User: How does a binder hold a surface that is half charged helix, half proline-and-glycine loop? The helix shows several acids, one arginine and only small greasy patches, and the loop has few side chains to grip. The target is a phosphatase from Abyssibacter, and my starting binder is a nanobody.
Target: MSEALAAIRQYRRLGEHLHSAGQPTAAQLDQLGEAGIGLVINLALTDSDHAVPDEAQRLQAQGIVYSHQPIDFDAPSRAHLDRLGQTLSAHAQTSTLVHCAYNMRVSAMLFMHRVRHLHIAPAVALPDLLALWTPTGPWRALIDEVLVEQGHSPLPPNG
Starting nanobody: QVQLVESGGGLVQPGGSLRLSCAASGFDPSIYALAWFRQAPGKEREGVSWLFISSGSTTYVDSVKDRFTISRHNANNTVYLQMNMLKPEDTAIYYCAAYSYSNNYYYGDVKVYWGQGTQVTVSS

Structure prediction before any mutation:
């Protein structure tokens, strides 16, 4: 099960039911049901790198719930985080893959979700994000806003 | 080059009010948050309030909630901290701060610009 998932680009497991990754190939999408995935949330744009045009059809053929929640990389918002959180909460017992093109959008959103909704300490959640990238621009701003609202400090400055 | 200059500090009796001002210049699109910090004698500098520029949202530490209000006046690029119902515990040097994505740091670096500080003393 985890061997098929672990081959997906930028794969990172975040919990018993929570998997994150970059864009699976068409062949990898076809194997997700057998690997135990019941929900896929795609945060990539339709024209993102490595997009599979018939992703929804491939997943639905396996009985997998598919939710496309595209996020423009330059314009993440609280509304995107809220929608992702609602979907994850509604399917908390379902093994879920959240993916985008390279696991940059996903890793940042799941960091915020884990702190805000799952109450995981930022220091515990942060290594999973930083293993993939160091958010900047509007992603850093949104992360710091969420941290402060949850009673934590913003991430440390590097200067 | 961001520059922050605080004013409005002073001596006030318990229960009184003060409004701190922070004149800001050199802002650019990389500034994403404005904040007030304070440092009491013998203590570490602590955040008091934040204003996030894009969303307009504001946040406060619990000890000042409902007594302090952060705001921004867009026309003159000034950040305010209205402080009501002041207590001796509020005695501190208050610093204005601005958070920026530093263009000199590629990997998500943030730079915080600080003002010089303004003294607030709450004493009978």
């Amino acid at each position: 099960m985890s061997e098929a998932l672990a081959a997906i680009r930028q794969y990172r497991r975040l919990g018993e039911h929570l998997h994150s990754a970059g864009q699976p190939t068409a062949a990898q999408l076809d194997q997700l049901g057998e690997a135990g995935i019941g929900l896929v949330i795609n945060l990539a744009l339709t024209d993102s790198d490595h997009a599979v045009p018939d992703e929804a059809q491939r997943l639905q053929a396996q009985g997998i719930v598919y939710s496309h929640q595209p996020i423009d990389f330059d314009a993440p918002s609280r509304a995107h985080l809220d929608r992702l959180g609602q979907t994850l909460s509604a399917h908390a017992q379902t093994s879920t893959l959240v993916h985008c093109a390279y696991n940059m959008r996903v890793s940042a959103m799941l960091f915020m979700h884990r702190v805000r909704h799952l109450h995981i300490a930022p220091a515990v959640a942060l290594p999973d994000l930083l293993a993939l990238w160091t958010p900047t621009g509007p992603w850093r701003a949104l992360i710091d806003e969420v941290l402060v609202e949850q009673g934590h400090s913003p991430l440390p400055p590097n200067g | 080059q961001v520059q922050l200059v605080e004013s409005g500090g002073g001596l006030v009796q318990p229960g009184g009010s003060l409004r701190l001002s922070c004149a800001a210049s050199g802002f650019d699109p990389s500034i994403y948050a404005l904040a007030w910090f304070r440092q009491a004698p013998g203590k570490e500098r602590e955040g008091v309030s934040w204003l996030f520029i894009s969303s307009g949202s504001t946040t406060y530490v619990d000890s000042v909630k409902d007594r302090f209000t952060i705001s921004r006046h867009n026309a003159n690029n000034t950040v305010y901290l209205q402080m009501n119902m002041l207590k001796p515990e509020d005695t501190a040097i208050y610093y204005c701060a601005a958070y920026s994505y530093s263009n000199n740091y590629y990997y998500g670096d943030v730079k915080v610009y600080w003002g010089q500080g303004t003294q607030v003393t709450v004493s009978s």

Advisor: On the target, the helix brings R140, A141, D144, E145, V148 and E149, and the loops bring D74, T136, G137 and P154 to G159. In the starting model, the binder's CDR1 and CDR2 cover the helix: Y32 hydrogen-bonds to D144, S55 and S57 to E145, and W50, F52 and T59 pack against V148. CDR3 reaches the loops through Y99, Y101, V110 and V112. Residues are numbered straight along each chain, not by an antibody scheme. Every structure here is a model, and whether a change helps or hurts binding is a computed prediction that no experiment has checked.

User: The first candidate is W50E + S57R + Y105T + D109H. I would like to ask whether it is bad news for binding.

Advisor: Yes, bad news: predicted binding falls far below the baseline, which stays as it was. W50 packs on V148 and S57 hydrogen-bonds to E145, while Y105 has no steady contact and D109 only grazes N158. The model can't place the variant with confidence. E50 would put a negative charge beside an acidic helix, a likely problem, but four changes came together and none can be singled out.

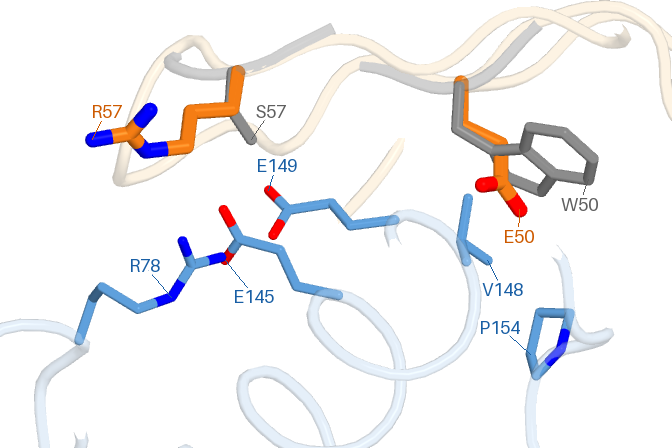
W50E and S57R near target residues R78, E145, V148, E149 and P154, laid onto the earlier pose, with old side chains gray, new ones orange and the target blue. Throughout, dashed lines are the polar contacts of just the one model drawn; the text follows the consensus of the predictions, so the two can differ.

User: True or false: compared with the baseline, S57Q alone changes binding very little.

Advisor: False; binding is predicted to deteriorate, and by a lot. The baseline keeps S57. This CDR2 serine makes a hydrogen bond to E145, and with glutamine the model finds no dependable placement. Glutamine is also polar, so polarity alone doesn't seem to be enough; its extra length may be what fits badly.

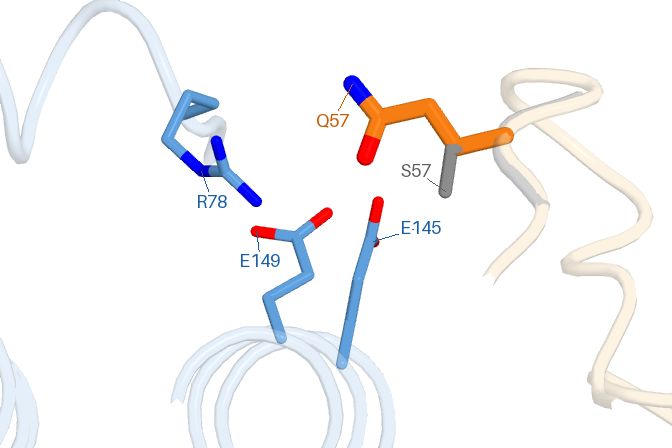
S57Q beside target residues R78, E145 and E149, laid onto the earlier pose.

User: What's the effect of Y99R + D109G?

Advisor: Positive, and the predicted gain is large, so this candidate becomes the baseline. In CDR3, Y99 only packed on P154. R99 keeps that contact, adds a salt bridge with D144 and hydrogen-bonds to the backbone of L155, though it also sits near the like charge of R140. G109 does little more than brush T136 and N158, as D109 did with N158. The new salt bridge is a plausible reason, but the two changes weren't separated.

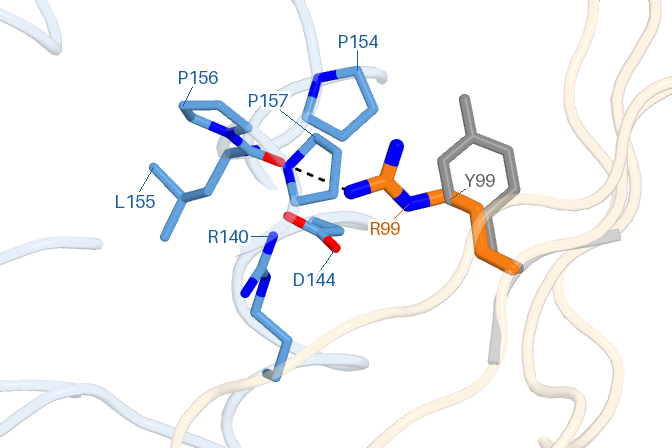
Y99R with target residues R140, D144, P154, L155, P156 and P157.

User: We are deciding which designs to keep. Should Y32V + Y101W bind worse than the new baseline?

Advisor: Yes, much worse, according to the prediction, so the baseline is kept. Y32 in CDR1 packs on A141 and D144 and hydrogen-bonds to D144; Y101 in CDR3 packs on G137. The variant's pose is too uncertain to read contacts from. Valine can't make the side-chain hydrogen bond that Y32 makes, which may matter, but the tryptophan could be equally to blame.

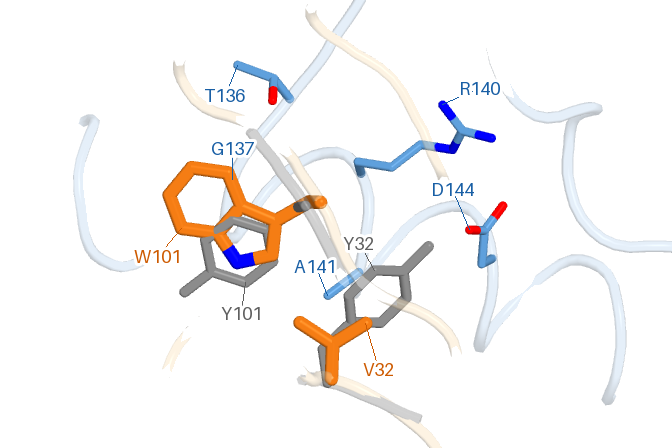
Y32V and Y101W near target residues T136, G137, R140, A141 and D144, laid onto the earlier pose.

User: Would ordering F52Y + V110I give me a better binder than I have now?

Advisor: No, a much worse one, if the prediction holds; the baseline stands. F52, in CDR2, lies against D144, E145 and V148, and V110, in CDR3, against R140 and P157. The model is unsure how the variant docks. Both changes are small, a hydroxyl on one side and a slightly larger aliphatic chain on the other, so a tight fit at one or both positions is a fair guess.

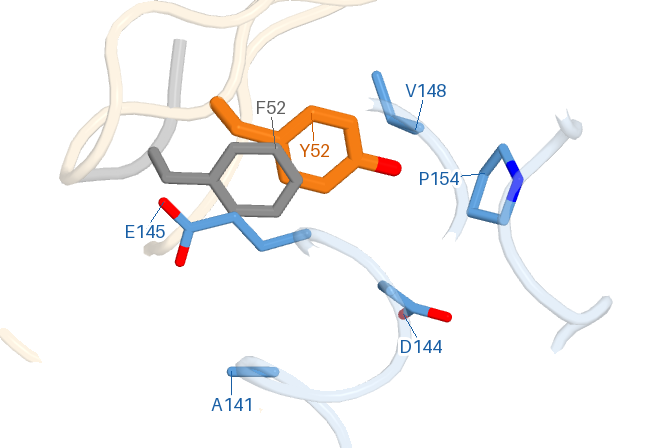
F52Y near target residues A141, D144, E145, V148 and P154.

User: What consequence does Y107T + V110Y have for binding?

Advisor: Binding becomes much weaker in the prediction, and the baseline is unchanged. Y107 has no steady contact with the target, whereas V110 packs on R140 and P157. No trustworthy pose emerges for the pair. Tyrosine is far bulkier than valine, so crowding at 110 is a reasonable suspicion, though not one this candidate isolates.

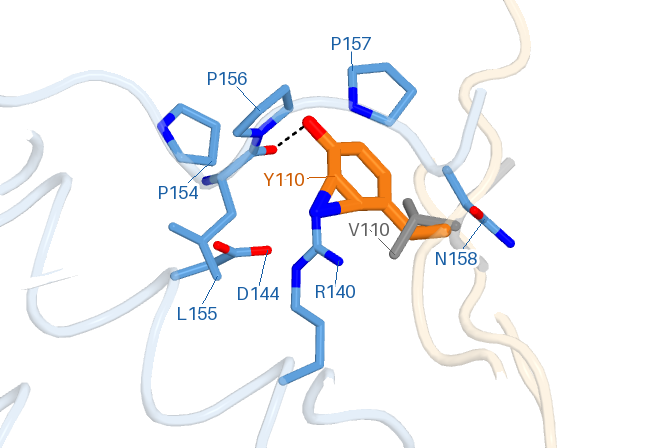
V110Y near target residues R140, D144, P154, L155, P156, P157 and N158.

User: Is Y32R + S55N + T59L + Y101F bad news for binding?

Advisor: Yes, it's bad news, with a large predicted loss; the baseline remains. All four positions touch the target: Y32 at A141 and D144, S55 at E145, T59 at V148, Y101 at G137. With all of them altered, the model no longer settles on a reliable arrangement. Which change does the damage can't be told from this group.

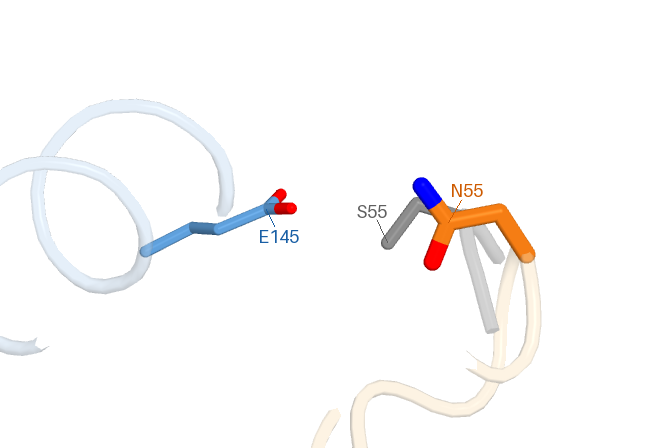
S55N beside target residue E145, laid onto the earlier pose.

User: True or false: S55G + S57L + T59F + G108H changes binding very little.

Advisor: False; binding is predicted to deteriorate plainly, and the baseline holds. F59 spreads over E145, V148 and E149, and H108 packs on T134, where G108 had only grazed T136 and N158. But G55 touches nothing steadily, and L57 just brushes R78 and E145. Neither glycine nor leucine can replace a serine's side-chain hydrogen bond, so losing two to E145 probably outweighs the added packing.

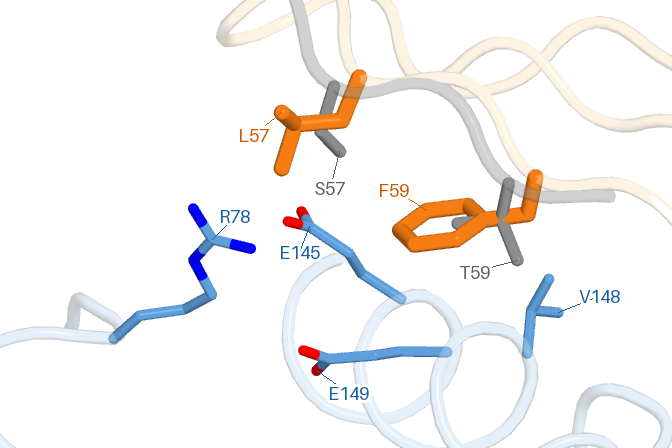
S57L and T59F near target residues R78, E145, V148 and E149.

User: And the effect of F52Y + Y107I?

Advisor: Negative, with a large predicted drop, so the baseline is kept. F52 packs on D144, E145 and V148; Y107 has no steady contact. Again the pose can't be trusted. This is the second poor pair containing F52Y, which fits the idea that the added hydroxyl is unwelcome there, but F52Y has never been tried alone.

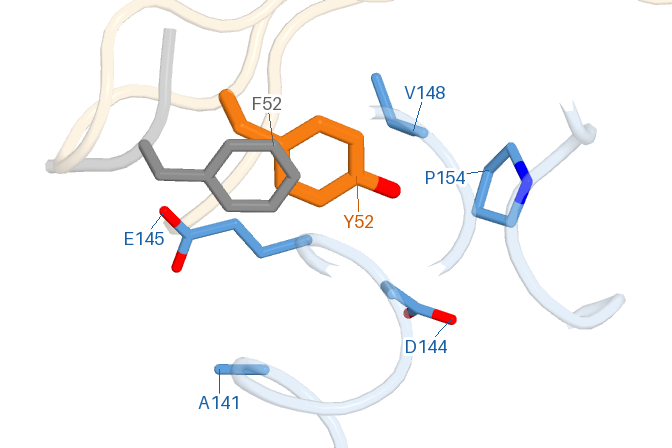
F52Y with a different partner change, near target residues A141, D144, E145, V148 and P154.

User: Should S57P alone bind worse than the baseline?

Advisor: Yes, far worse by prediction, and the baseline keeps its serine. P57 packs on E145 and E149 but has no hydroxyl to hydrogen-bond with E145. Elsewhere W50 gains contact with P154, Y101 with P138, and the backbone of S102 bonds to that of G137. Those gains apparently don't make up for the lost hydrogen bond.

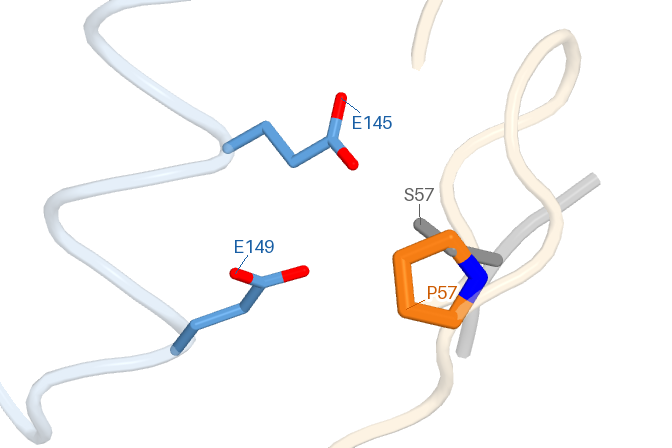
S57P beside target residues E145 and E149.

User: Would N104G give me a better binder than I have now?

Advisor: No, an equivalent one, as far as the prediction can tell, so it isn't carried forward. Position 104 lies in CDR3 but has no steady contact with the target as either asparagine or glycine, which is probably why the swap matters so little.

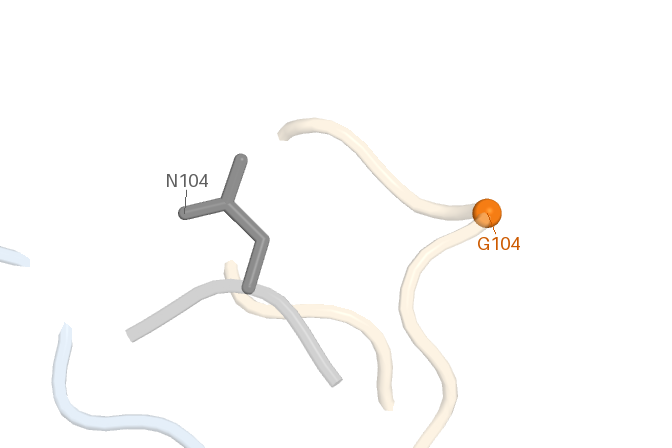
N104G, with the old binder laid onto the new pose and no target residue close enough to be drawn.

User: What consequence does V112D have for binding?

Advisor: Binding becomes stronger in the prediction, a plain gain, and V112D joins the baseline. The contacts don't explain it. V112, late in CDR3, packed on P157, while D112 scarcely meets it, and Y32 loses its packing on D144. The cause may lie outside the listed contacts.

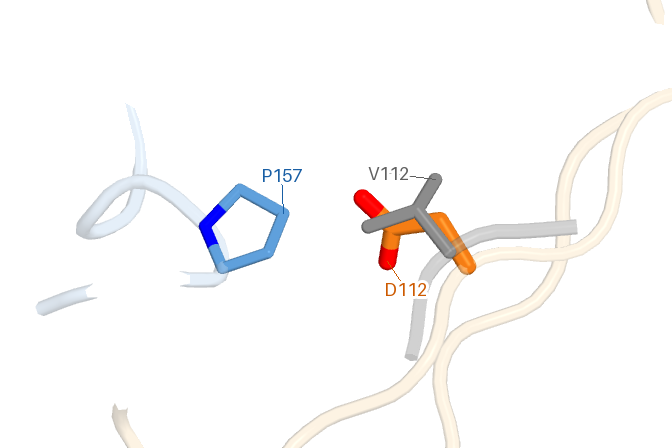
V112D beside target residue P157.

User: Is S57D bad news for binding?

Advisor: Yes, it's bad news, with a large predicted loss; S57 stays in the baseline. The serine's hydrogen bond to E145 gives way to an aspartate close to that same acid. Two negative charges side by side should repel, and W50's new contact with P154 doesn't appear to compensate.

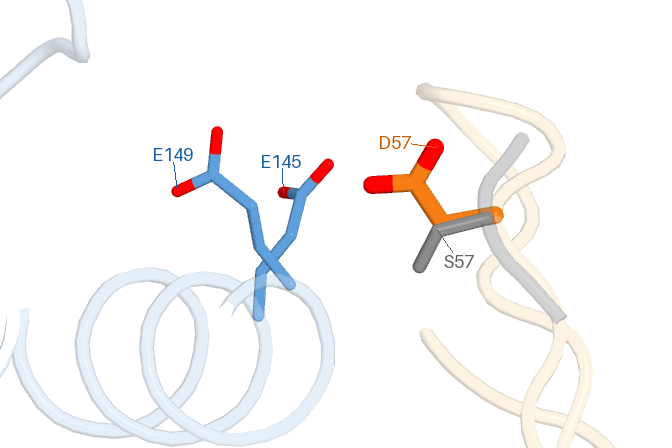
S57D near target residues E145 and E149, with the old binder laid onto the new pose.

User: True or false: S102T + Y107F changes binding very little.

Advisor: True, by prediction, and the baseline is left alone. Neither CDR3 position had a steady contact before. T102 still has none, and F107 only skims T134, so there is little at the interface for the pair to alter.

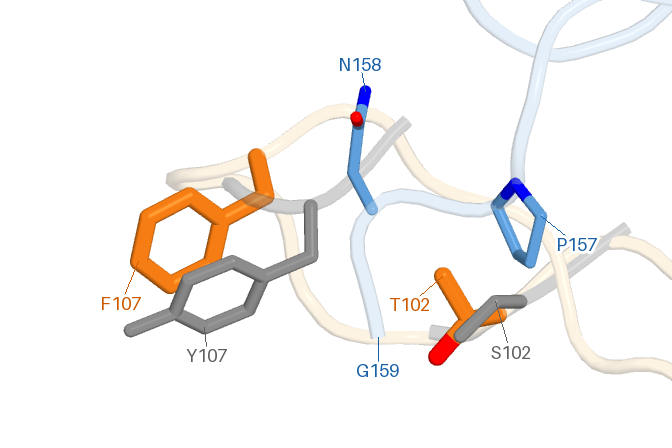
S102T and Y107F near target residues P157, N158 and G159.

User: The effect of P29S?

Advisor: Neutral, the prediction says, so P29 stays. This CDR1 position has no steady contact with the target before or after, which probably accounts for the result.

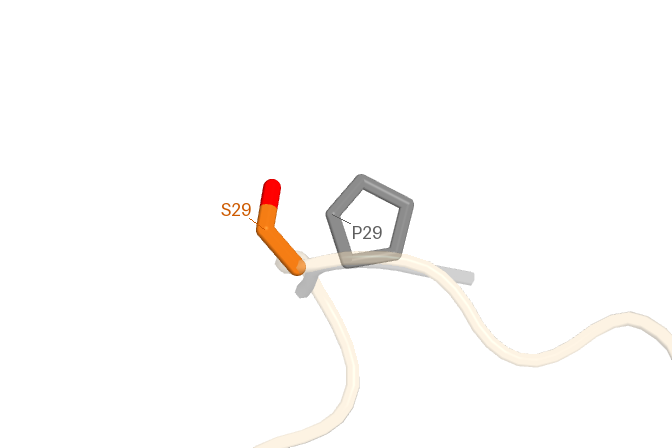
P29S, with no target residue close enough to be drawn.

User: Should N103S bind worse than the baseline?

Advisor: No, about the same is expected, and the baseline doesn't change. Residue 103 is in CDR3, yet neither side chain makes steady contact with the target, so a swap between two polar residues has little to act on.

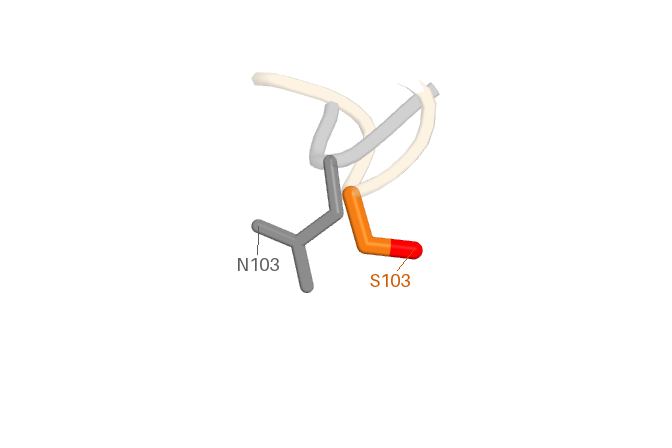
N103S, with no target residue close enough to be drawn.

User: Would S100A + S102T + N104G + Y105R give me a better binder?

Advisor: Yes, a better binder by prediction, a plain gain, and the four changes enter the baseline. Y105 barely reached T134 and T136. R105 packs on P138, its side chain hydrogen-bonds to the backbone of D74, and its own backbone bonds to that of G137. T102 now packs on G159, while A100 and G104 touch nothing steadily. Y101, Y106 and V110 also gain contacts, with G137, D74 and N158. Arginine's longer reach may help, but the credit belongs to the group.

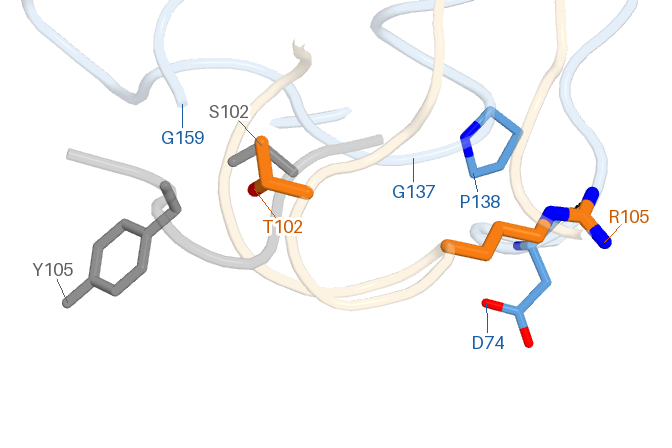
Y105R and S102T near target residues D74, G137, P138 and G159, with the old binder laid onto the new pose.

User: Which design stands at the end?

Advisor: That last candidate is the overall best. It carries Y99R, S100A, S102T, N104G, Y105R, D109G and V112D, and is predicted to bind far better than the starting nanobody.
Final nanobody: QVQLVESGGGLVQPGGSLRLSCAASGFDPSIYALAWFRQAPGKEREGVSWLFISSGSTTYVDSVKDRFTISRHNANNTVYLQMNMLKPEDTAIYYCAARAYTNGRYYGGVKDYWGQGTQVTVSS

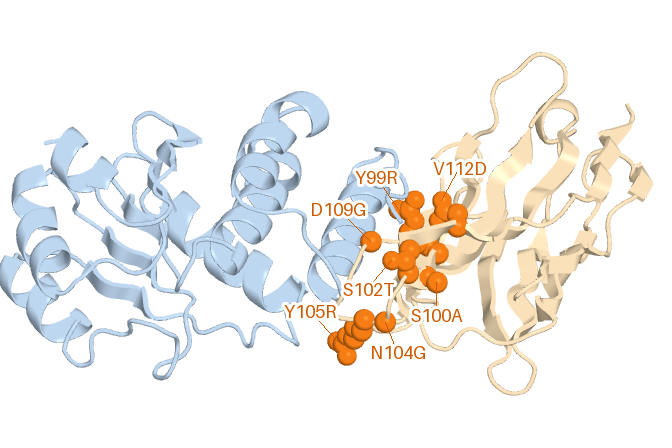
The whole final complex, with the target pale blue, the binder pale orange and the side chains that differ from the start shown as orange spheres.

User: So what does this target want from a binder?

Advisor: The predictions favor a small hydroxyl side chain facing E145. The clearest evidence is at S57, where glutamine, proline and aspartate each fail badly on their own; avoid bulk, lost hydrogen bonding and above all negative charge there. S55 makes the same kind of contact and is best kept, though it was only changed in groups.

Beside them, the predictions favor keeping W50, F52 and T59 against V148, and Y32 against A141 and D144. Every group that altered one of these did worse, but none was tested alone. The same caution covers V110, which packs on R140 and P157 and did poorly as isoleucine or tyrosine in pairs, and Y101, which meets G137.

In CDR3, long positive side chains look useful where they can reach an acid or the loop backbone: R99 toward D144 and L155, R105 toward D74. Both arrived with other changes, so their share of the gain is uncertain. D112 is favored on its own evidence, for reasons the contacts don't show. Positions 29, 103 and 104 make no steady contact, and the single changes tried there were neutral, so they seem free to vary but offer little to gain.